# Replacements in a minibinder against a putative gamma-glutamylcyclotransferase

The target is a putative gamma-glutamylcyclotransferase from Flavobacteriaceae.

Target sequence: MHRNTATHHLFTYGTLQEKEVQLGVFSRLLGGYDDTLHGHRISDIKVAGLYPTLEPTHNPQDIIHGKVYVLTDDELKKADFYEGDAYERIEVGLLSGKKAWVYLAR

Starting binder: SKLSEKELAKEGLEIIKEYGHGRAAEILGFTEEEKKFFRKVFAKANNVEDLKKSPELMKIVIKNMKELLAQ

Backbone model:
Amino acid sequence: MHRNTATHHLFTYGTLQEKEVQLGVFSRLLGGYDDTLHGHRISDIKVAGLYPTLEPTHNPQDIIHGKVYVLTDDELKKADFYEGDAYERIEVGLLSGKKAWVYLAR
Amino acid sequence: SKLSEKELAKEGLEIIKEYGHGRAAEILGFTEEEKKFFRKVFAKANNVEDLKKSPELMKIVIKNMKELLAQ
Repeated sequence: MHRNTATHHLFTYGTLQEKEVQLGVFSRLLGGYDDTLHGHRISDIKVAGLYPTLEPTHNPQDIIHGKVYVLTDDELKKADFYEGDAYERIEVGLLSGKKAWVYLAR
Repeated sequence: SKLSEKELAKEGLEIIKEYGHGRAAEILGFTEEEKKFFRKVFAKANNVEDLKKSPELMKIVIKNMKELLAQ
């Protein structure tokens, strides 16, 4: 059995939280927990005119409430494919102290 | 028309590659039934080359590209 030893935390603020999306992308519903990303805000600029992105600020009072999911390596690749080349993935620190990936517009 | 069906499929796949599943389905104007089918194919795919392996999805992409460009 090929062992998938890597686990990834993904902070979400968009459509990856939707059950139908999770089933379509991961073939399962993800168990997640609430967390908060500080020093960021949802940008006024939308990807494809419809979808949010975020931008860093220098104000720790700027917060985004989201959900964190734990993904395998293969699931992270599927999330990358779901988000497409218009988004990139960066690692951030969450208010809980955990490190997580987040997608934002390139 | 200026684009063949092969070229329409290519352009539609580039939209999927660039914008991902949900955004591409909205840009391409998929019906709710087409979105449901796309979700099933997408779940088994790791890249756009895997999507090309679904002739039914390619028909959906081509059809919607024709409609998009006719507007």

All structures and binding changes here are computed predictions, unconfirmed by measurement.

## K17Y + A43R

What happens when binder Lys17 becomes tyrosine and Ala43 becomes arginine?

Prediction: The mutant is predicted to be deleterious, so the starting design remains the running best. Binder Lys17 forms a salt bridge with target Asp85, and binder Ala43 rests against target Gly24. The mutant cannot be placed reliably, but losing the charge pair or crowding that glycine could explain the result.

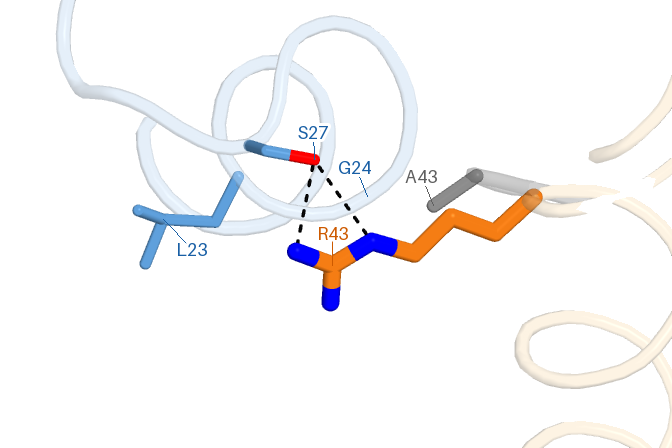
A43R near target Leu23, Gly24 and Ser27, with the old side chain gray, the new one orange and target residues blue. The close-ups each come from a single predicted structure, whose polar contacts are dashed; the description keeps to bonds found in a majority of the models.

## R39K + N46D

How does the binder fare with lysine at 39 and aspartate at 46?

Prediction: The pair is predicted to be neutral and is not kept. Binder Lys39 preserves the salt bridge to target Glu20 but gives up arginine's packing against Glu20 and Gly24. Binder Asp46 gains a salt bridge to target Lys78, perhaps offsetting that loss.

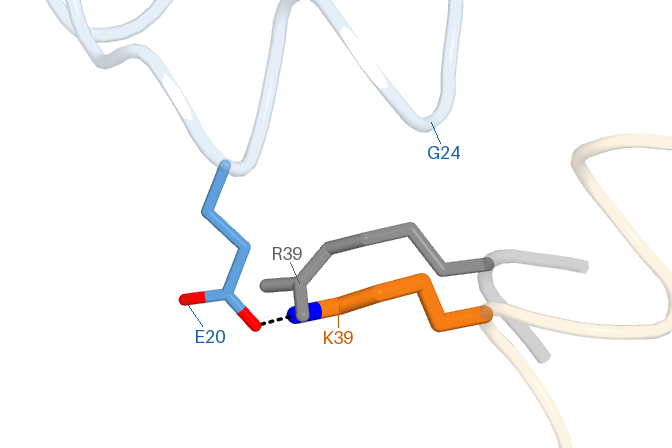
R39K beside target Glu20 and Gly24.

## Y19F + N47D

Does it matter if binder Tyr19 loses its hydroxyl and Asn47 turns acidic?

Prediction: A neutral effect is predicted, and the running best stands. Binder Phe19 still lies against target Ala48 and Ala86, though no longer Val47, suggesting the hydroxyl is dispensable. Binder residue 47 only grazes target Phe81 either way.

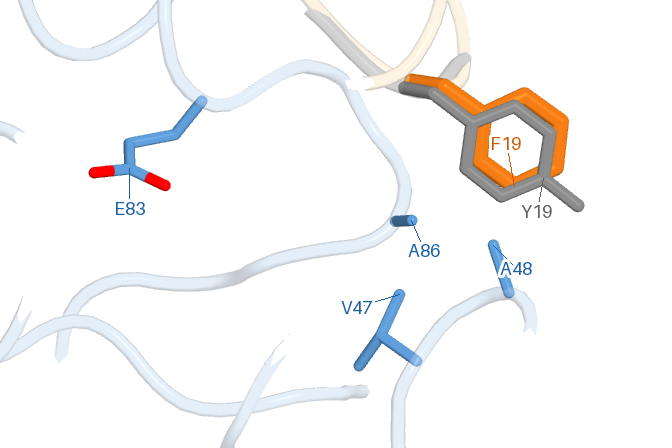
Y19F among target Val47, Ala48 and Ala86.

## H21L + A45F

What do leucine at binder position 21 and phenylalanine at 45 bring?

Prediction: This mutant is predicted to be strongly beneficial and becomes the running best. In helix 2, binder Leu21 keeps histidine's backbone hydrogen bond and packing with target Tyr82, and a nonpolar side chain may suit that ring better. The binder's loop gains a hydrogen bond from the Phe45 backbone to target Lys78. Either replacement could drive the gain.

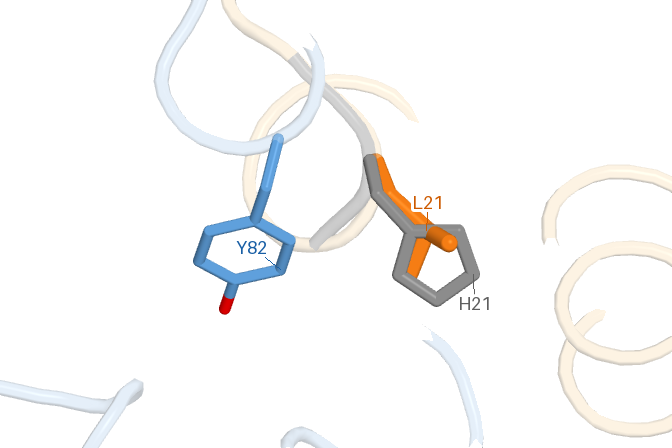
H21L next to target Tyr82.

## E18K + L21M

What if binder Glu18 reverses its charge while Leu21 becomes methionine?

Prediction: The combination is predicted to be neutral and is set aside. Binder Lys18 removes a like-charge pairing with target Asp85 but loses packing against Asp85 and Ala86, so the effects may cancel. Binder Met21 meets target Tyr82 as leucine does, while binder Ala43 loses a backbone hydrogen bond to target Lys78.

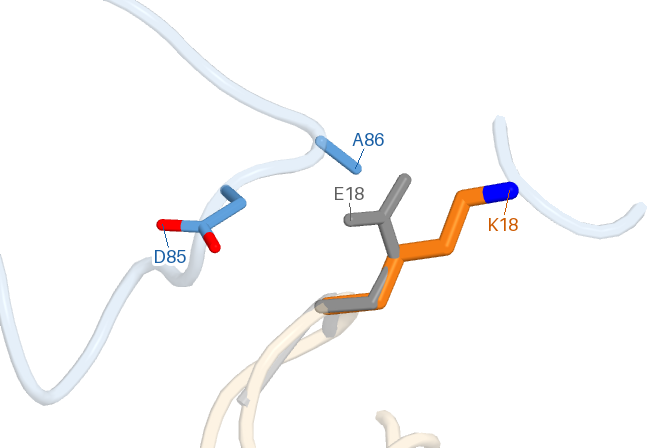
E18K beside target Asp85 and Ala86.

## G22S + F45A

How does serine at binder position 22 fare alongside a return to alanine at 45?

Prediction: The pair is predicted to be beneficial and is carried forward with Leu21. Where glycine hardly reaches target Tyr82, binder Ser22 both hydrogen-bonds to it and nestles against it. Binder Arg39 and Phe42 gain packing with target Glu20 and Lys78, respectively. Binder Ala45 keeps the backbone bond to that lysine, so this bond needs no aromatic ring.

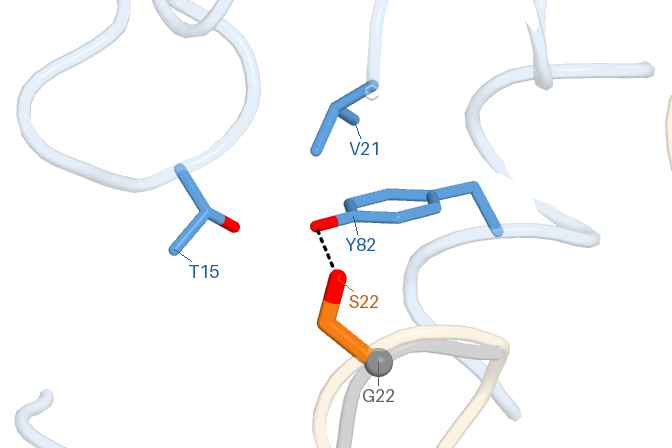
G22S with target Thr15, Val21 and Tyr82.

## A43W + A45W

What follows when binder Ala43 and Ala45 both become tryptophan?

Prediction: The predicted effect is strongly deleterious, and both alanines stay. Binder Trp43 leans on target Ser27 instead of Gly24. Some contacts appear nearby, but binder Ser22 loses its hydrogen bond to target Tyr82, and binder Phe42 lets go of target Lys78. The bulky rings may shift how the binder sits.

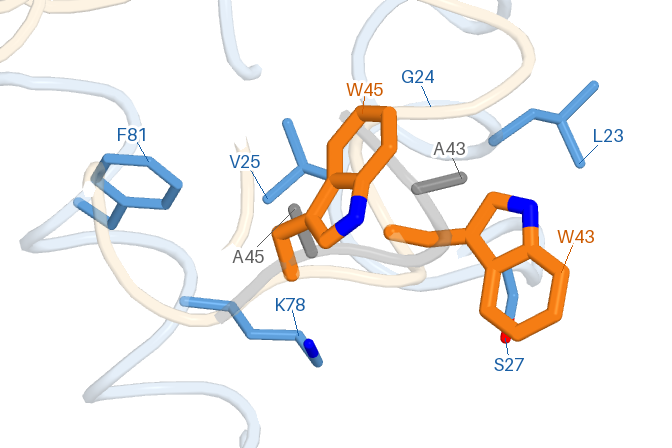
A43W + A45W near target Gly24, Ser27, Lys78 and Phe81.

## G20R + S22L

What about arginine for binder Gly20 and leucine for Ser22?

Prediction: This mutant is predicted to be strongly deleterious and is dropped. Its bound arrangement is too uncertain to read. Leucine cannot supply serine's side-chain hydrogen bond to target Tyr82, and arginine may fit poorly in the binder loop that skims target Phe81 through Gly84.

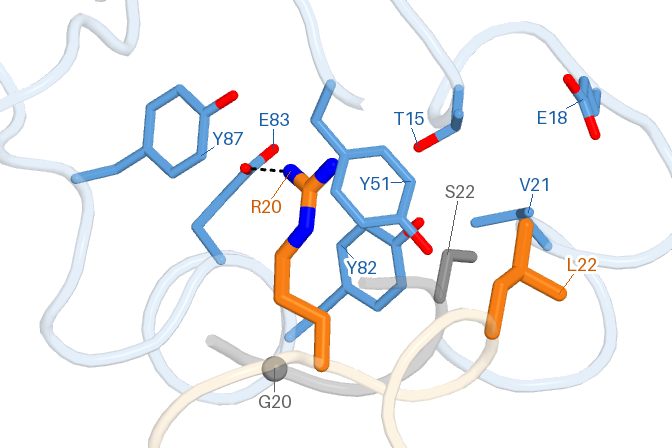
G20R + S22L among target Val21, Tyr51, Tyr82 and Glu83.

## E18S + N47Y

How does the binder respond to serine at 18 and tyrosine at 47?

Prediction: The replacements are predicted to be deleterious, so neither is kept. Binder Ser18 retains backbone bonds to target Asp85 and Ala86, shedding both the like charge and the packing. Binder Tyr47 only brushes target Phe81, while binder Val48 and Leu51 lose their hold on that ring. Reduced nonpolar contact is a plausible cause.

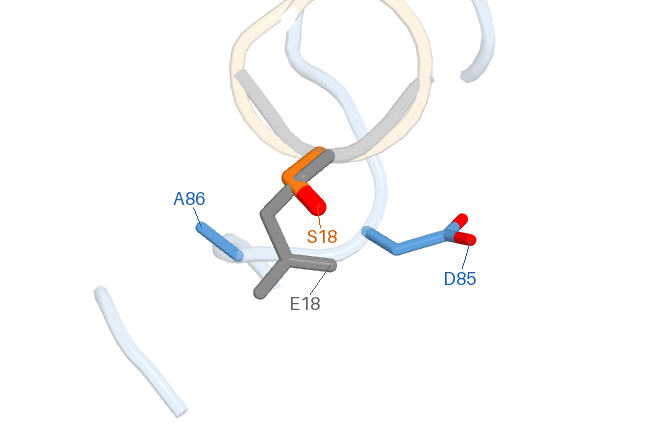
E18S beside target Asp85 and Ala86.

## E18D + R39I

What comes of shortening binder Glu18 to aspartate and changing Arg39 to isoleucine?

Prediction: A deleterious effect is predicted, leaving the running best in place. Binder Asp18 keeps a negative charge near target Asp85 without glutamate's packing, probably a poor trade. Binder Ile39 touches target Glu20 and Gly24 but offers no positive charge, and binder Val48 slips off target Phe81.

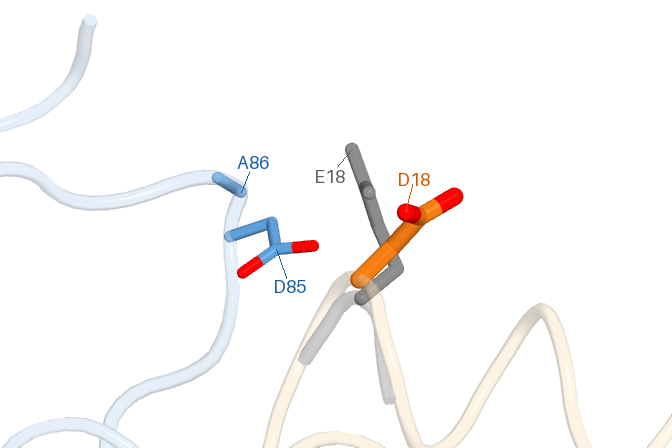
E18D next to target Asp85 and Ala86.

## R23A + R39K

What if binder Arg23 becomes alanine and Arg39 becomes lysine?

Prediction: The mutant is predicted to be deleterious and is discarded. Binder Arg23 forms a salt bridge with target Glu83, hydrogen-bonds to its backbone and to Tyr87, and lies against Tyr51 and Tyr87. Alanine keeps only the contact with target Tyr51. Since R39K also appears in a neutral mutant, R23A is the likelier cause.

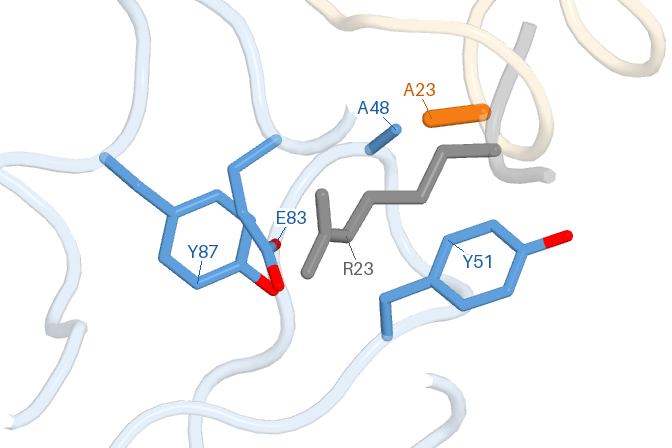
R23A among target Tyr51, Glu83 and Tyr87.

## R23F + F42Y

How do phenylalanine at binder position 23 and tyrosine at 42 perform?

Prediction: Together they are predicted to be strongly deleterious, and the running best holds. No dependable model of this complex emerges. Binder Phe23 cannot pair with the charge of target Glu83, and a hydroxyl on binder residue 42 may be hard to accommodate beside target Phe81 and Tyr82.

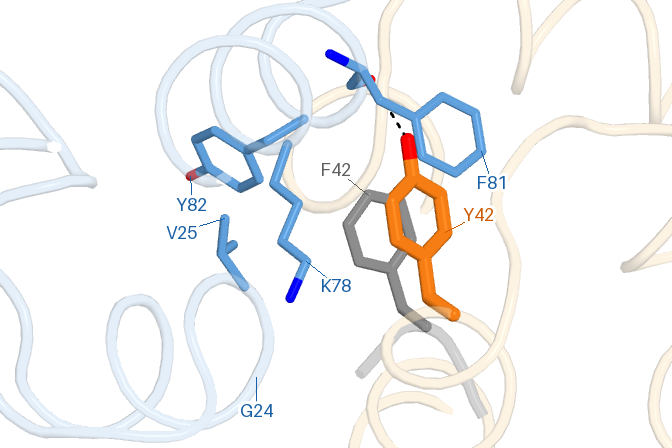
F42Y near target Val25, Lys78, Phe81 and Tyr82.

## L21M + A43T

What happens with methionine at binder position 21 and threonine at 43?

Prediction: This pair is predicted to be beneficial and becomes the running best. Binder Met21 reaches target Val21 while still holding Tyr82. In helix 3, binder Thr43 adds hydroxyl hydrogen bonds to the backbone of target Leu23 and Gly24 and sits against Ser27. L21M is also part of an earlier neutral mutant, which hints at threonine's value without isolating it.

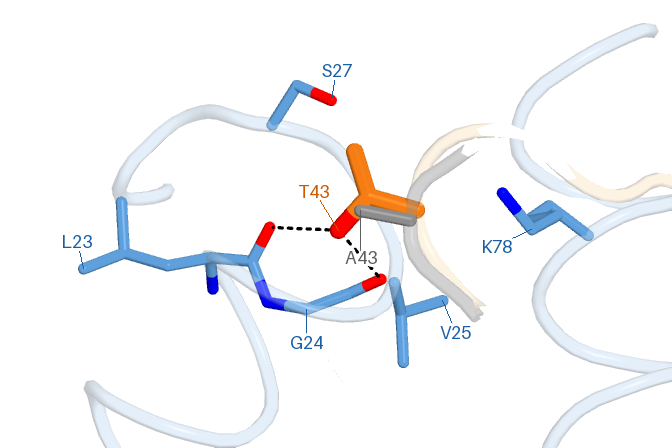
A43T with target Leu23, Gly24, Ser27 and Lys78.

## R23Y + V48F

What is the effect of tyrosine for binder Arg23 and phenylalanine for Val48?

Prediction: The change is predicted to be strongly deleterious and is not adopted. Binder Tyr23 contacts target Val47, Tyr51 and Tyr87 but forfeits the salt bridge and hydrogen bond to Glu83. Binder Phe48, though larger than valine, scarcely meets target Phe81. Aromatic bulk seems a poor substitute for the lost interactions.

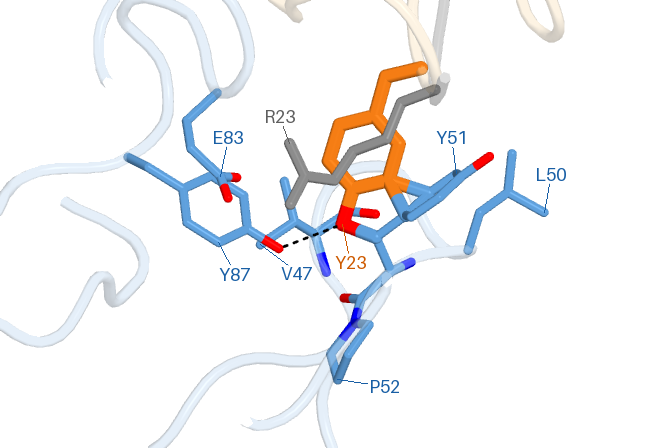
R23Y among target Val47, Tyr51, Glu83 and Tyr87.

## F42H + L68I

Does anything change when binder Phe42 becomes histidine and Leu68 becomes isoleucine?

Prediction: The predicted result is deleterious, so both are left behind. Binder His42 stays against target Phe81 and Tyr82 and hydrogen-bonds to the Gly24 backbone, but loses Val25 and Lys78. Binder residue 68 has no lasting target contact in either form, making the smaller, more polar ring the likelier cause.

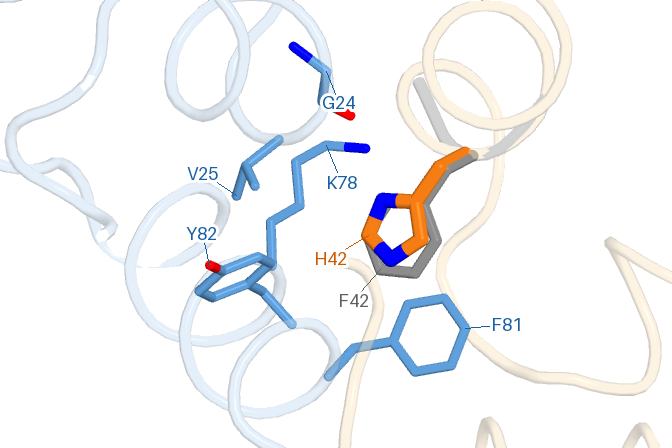
F42H near target Gly24, Val25, Lys78, Phe81 and Tyr82.

## R39E + N47D

What if binder Arg39 and Asn47 both become acidic?

Prediction: This mutant is predicted to be deleterious and is not retained. Binder Glu39 loses contact with target Glu20, plausibly through repulsion, and binder Phe42 disengages from target Val25 and Lys78. Binder Asp47 remains at the fringe of target Phe81.

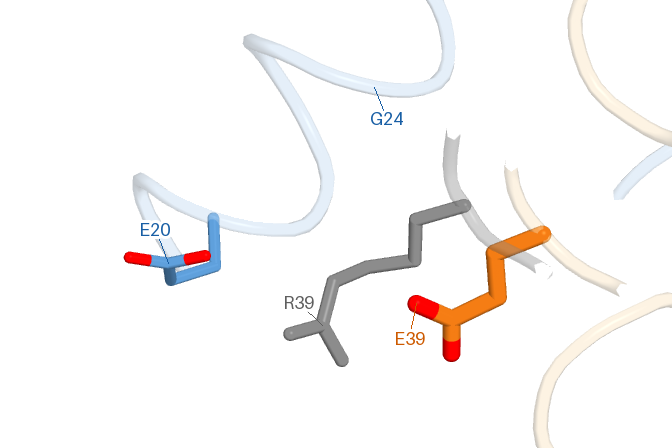
R39E beside target Glu20 and Gly24.

## H21M + G22S + A43T

The overall best design carries these replacements relative to the start. Together they are predicted to be strongly beneficial, and the interface is modelled with confidence.

Final binder: SKLSEKELAKEGLEIIKEYGMSRAAEILGFTEEEKKFFRKVFTKANNVEDLKKSPELMKIVIKNMKELLAQ

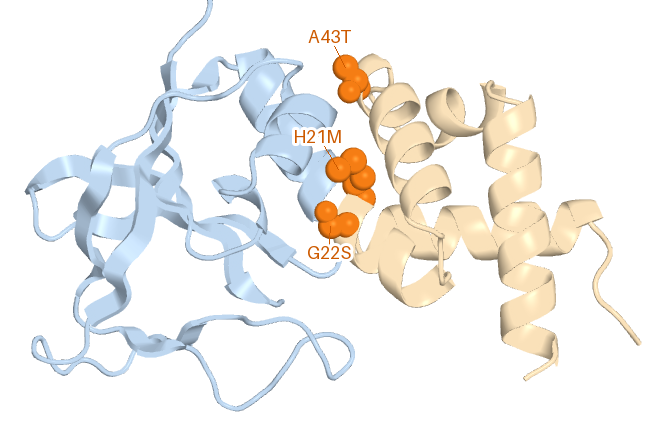
The final complex, with the target pale blue, the binder pale orange and side chains that differ from the start as orange spheres.

## What this target wants from a binder

The predictions favor nonpolar contact around target Phe81 and Tyr82. On the binder, that means phenylalanine at 42, methionine or leucine at 21, and Val48 and Leu51 from helix 4. Small hydroxyl side chains appear to suit the close approaches: binder Ser22 at target Tyr82, and binder Thr43 at the backbone of target Leu23 and Gly24.

They also favor arginine at binder position 23, facing target Glu83 and nearby tyrosines, and a positive side chain at binder position 39, near target Glu20. Binder residues 17 and 18 hold the target's Asp85 and Ala86 loop through backbone bonds, supported by a lysine at 17 and an aromatic ring at 19.

Because the replacements come in pairs, individual blame is tentative. Still, the predictions argue against removing binder Arg23, making Phe42 more polar, placing an acid at 39, or adding large side chains at 20, 22, 43 and 48.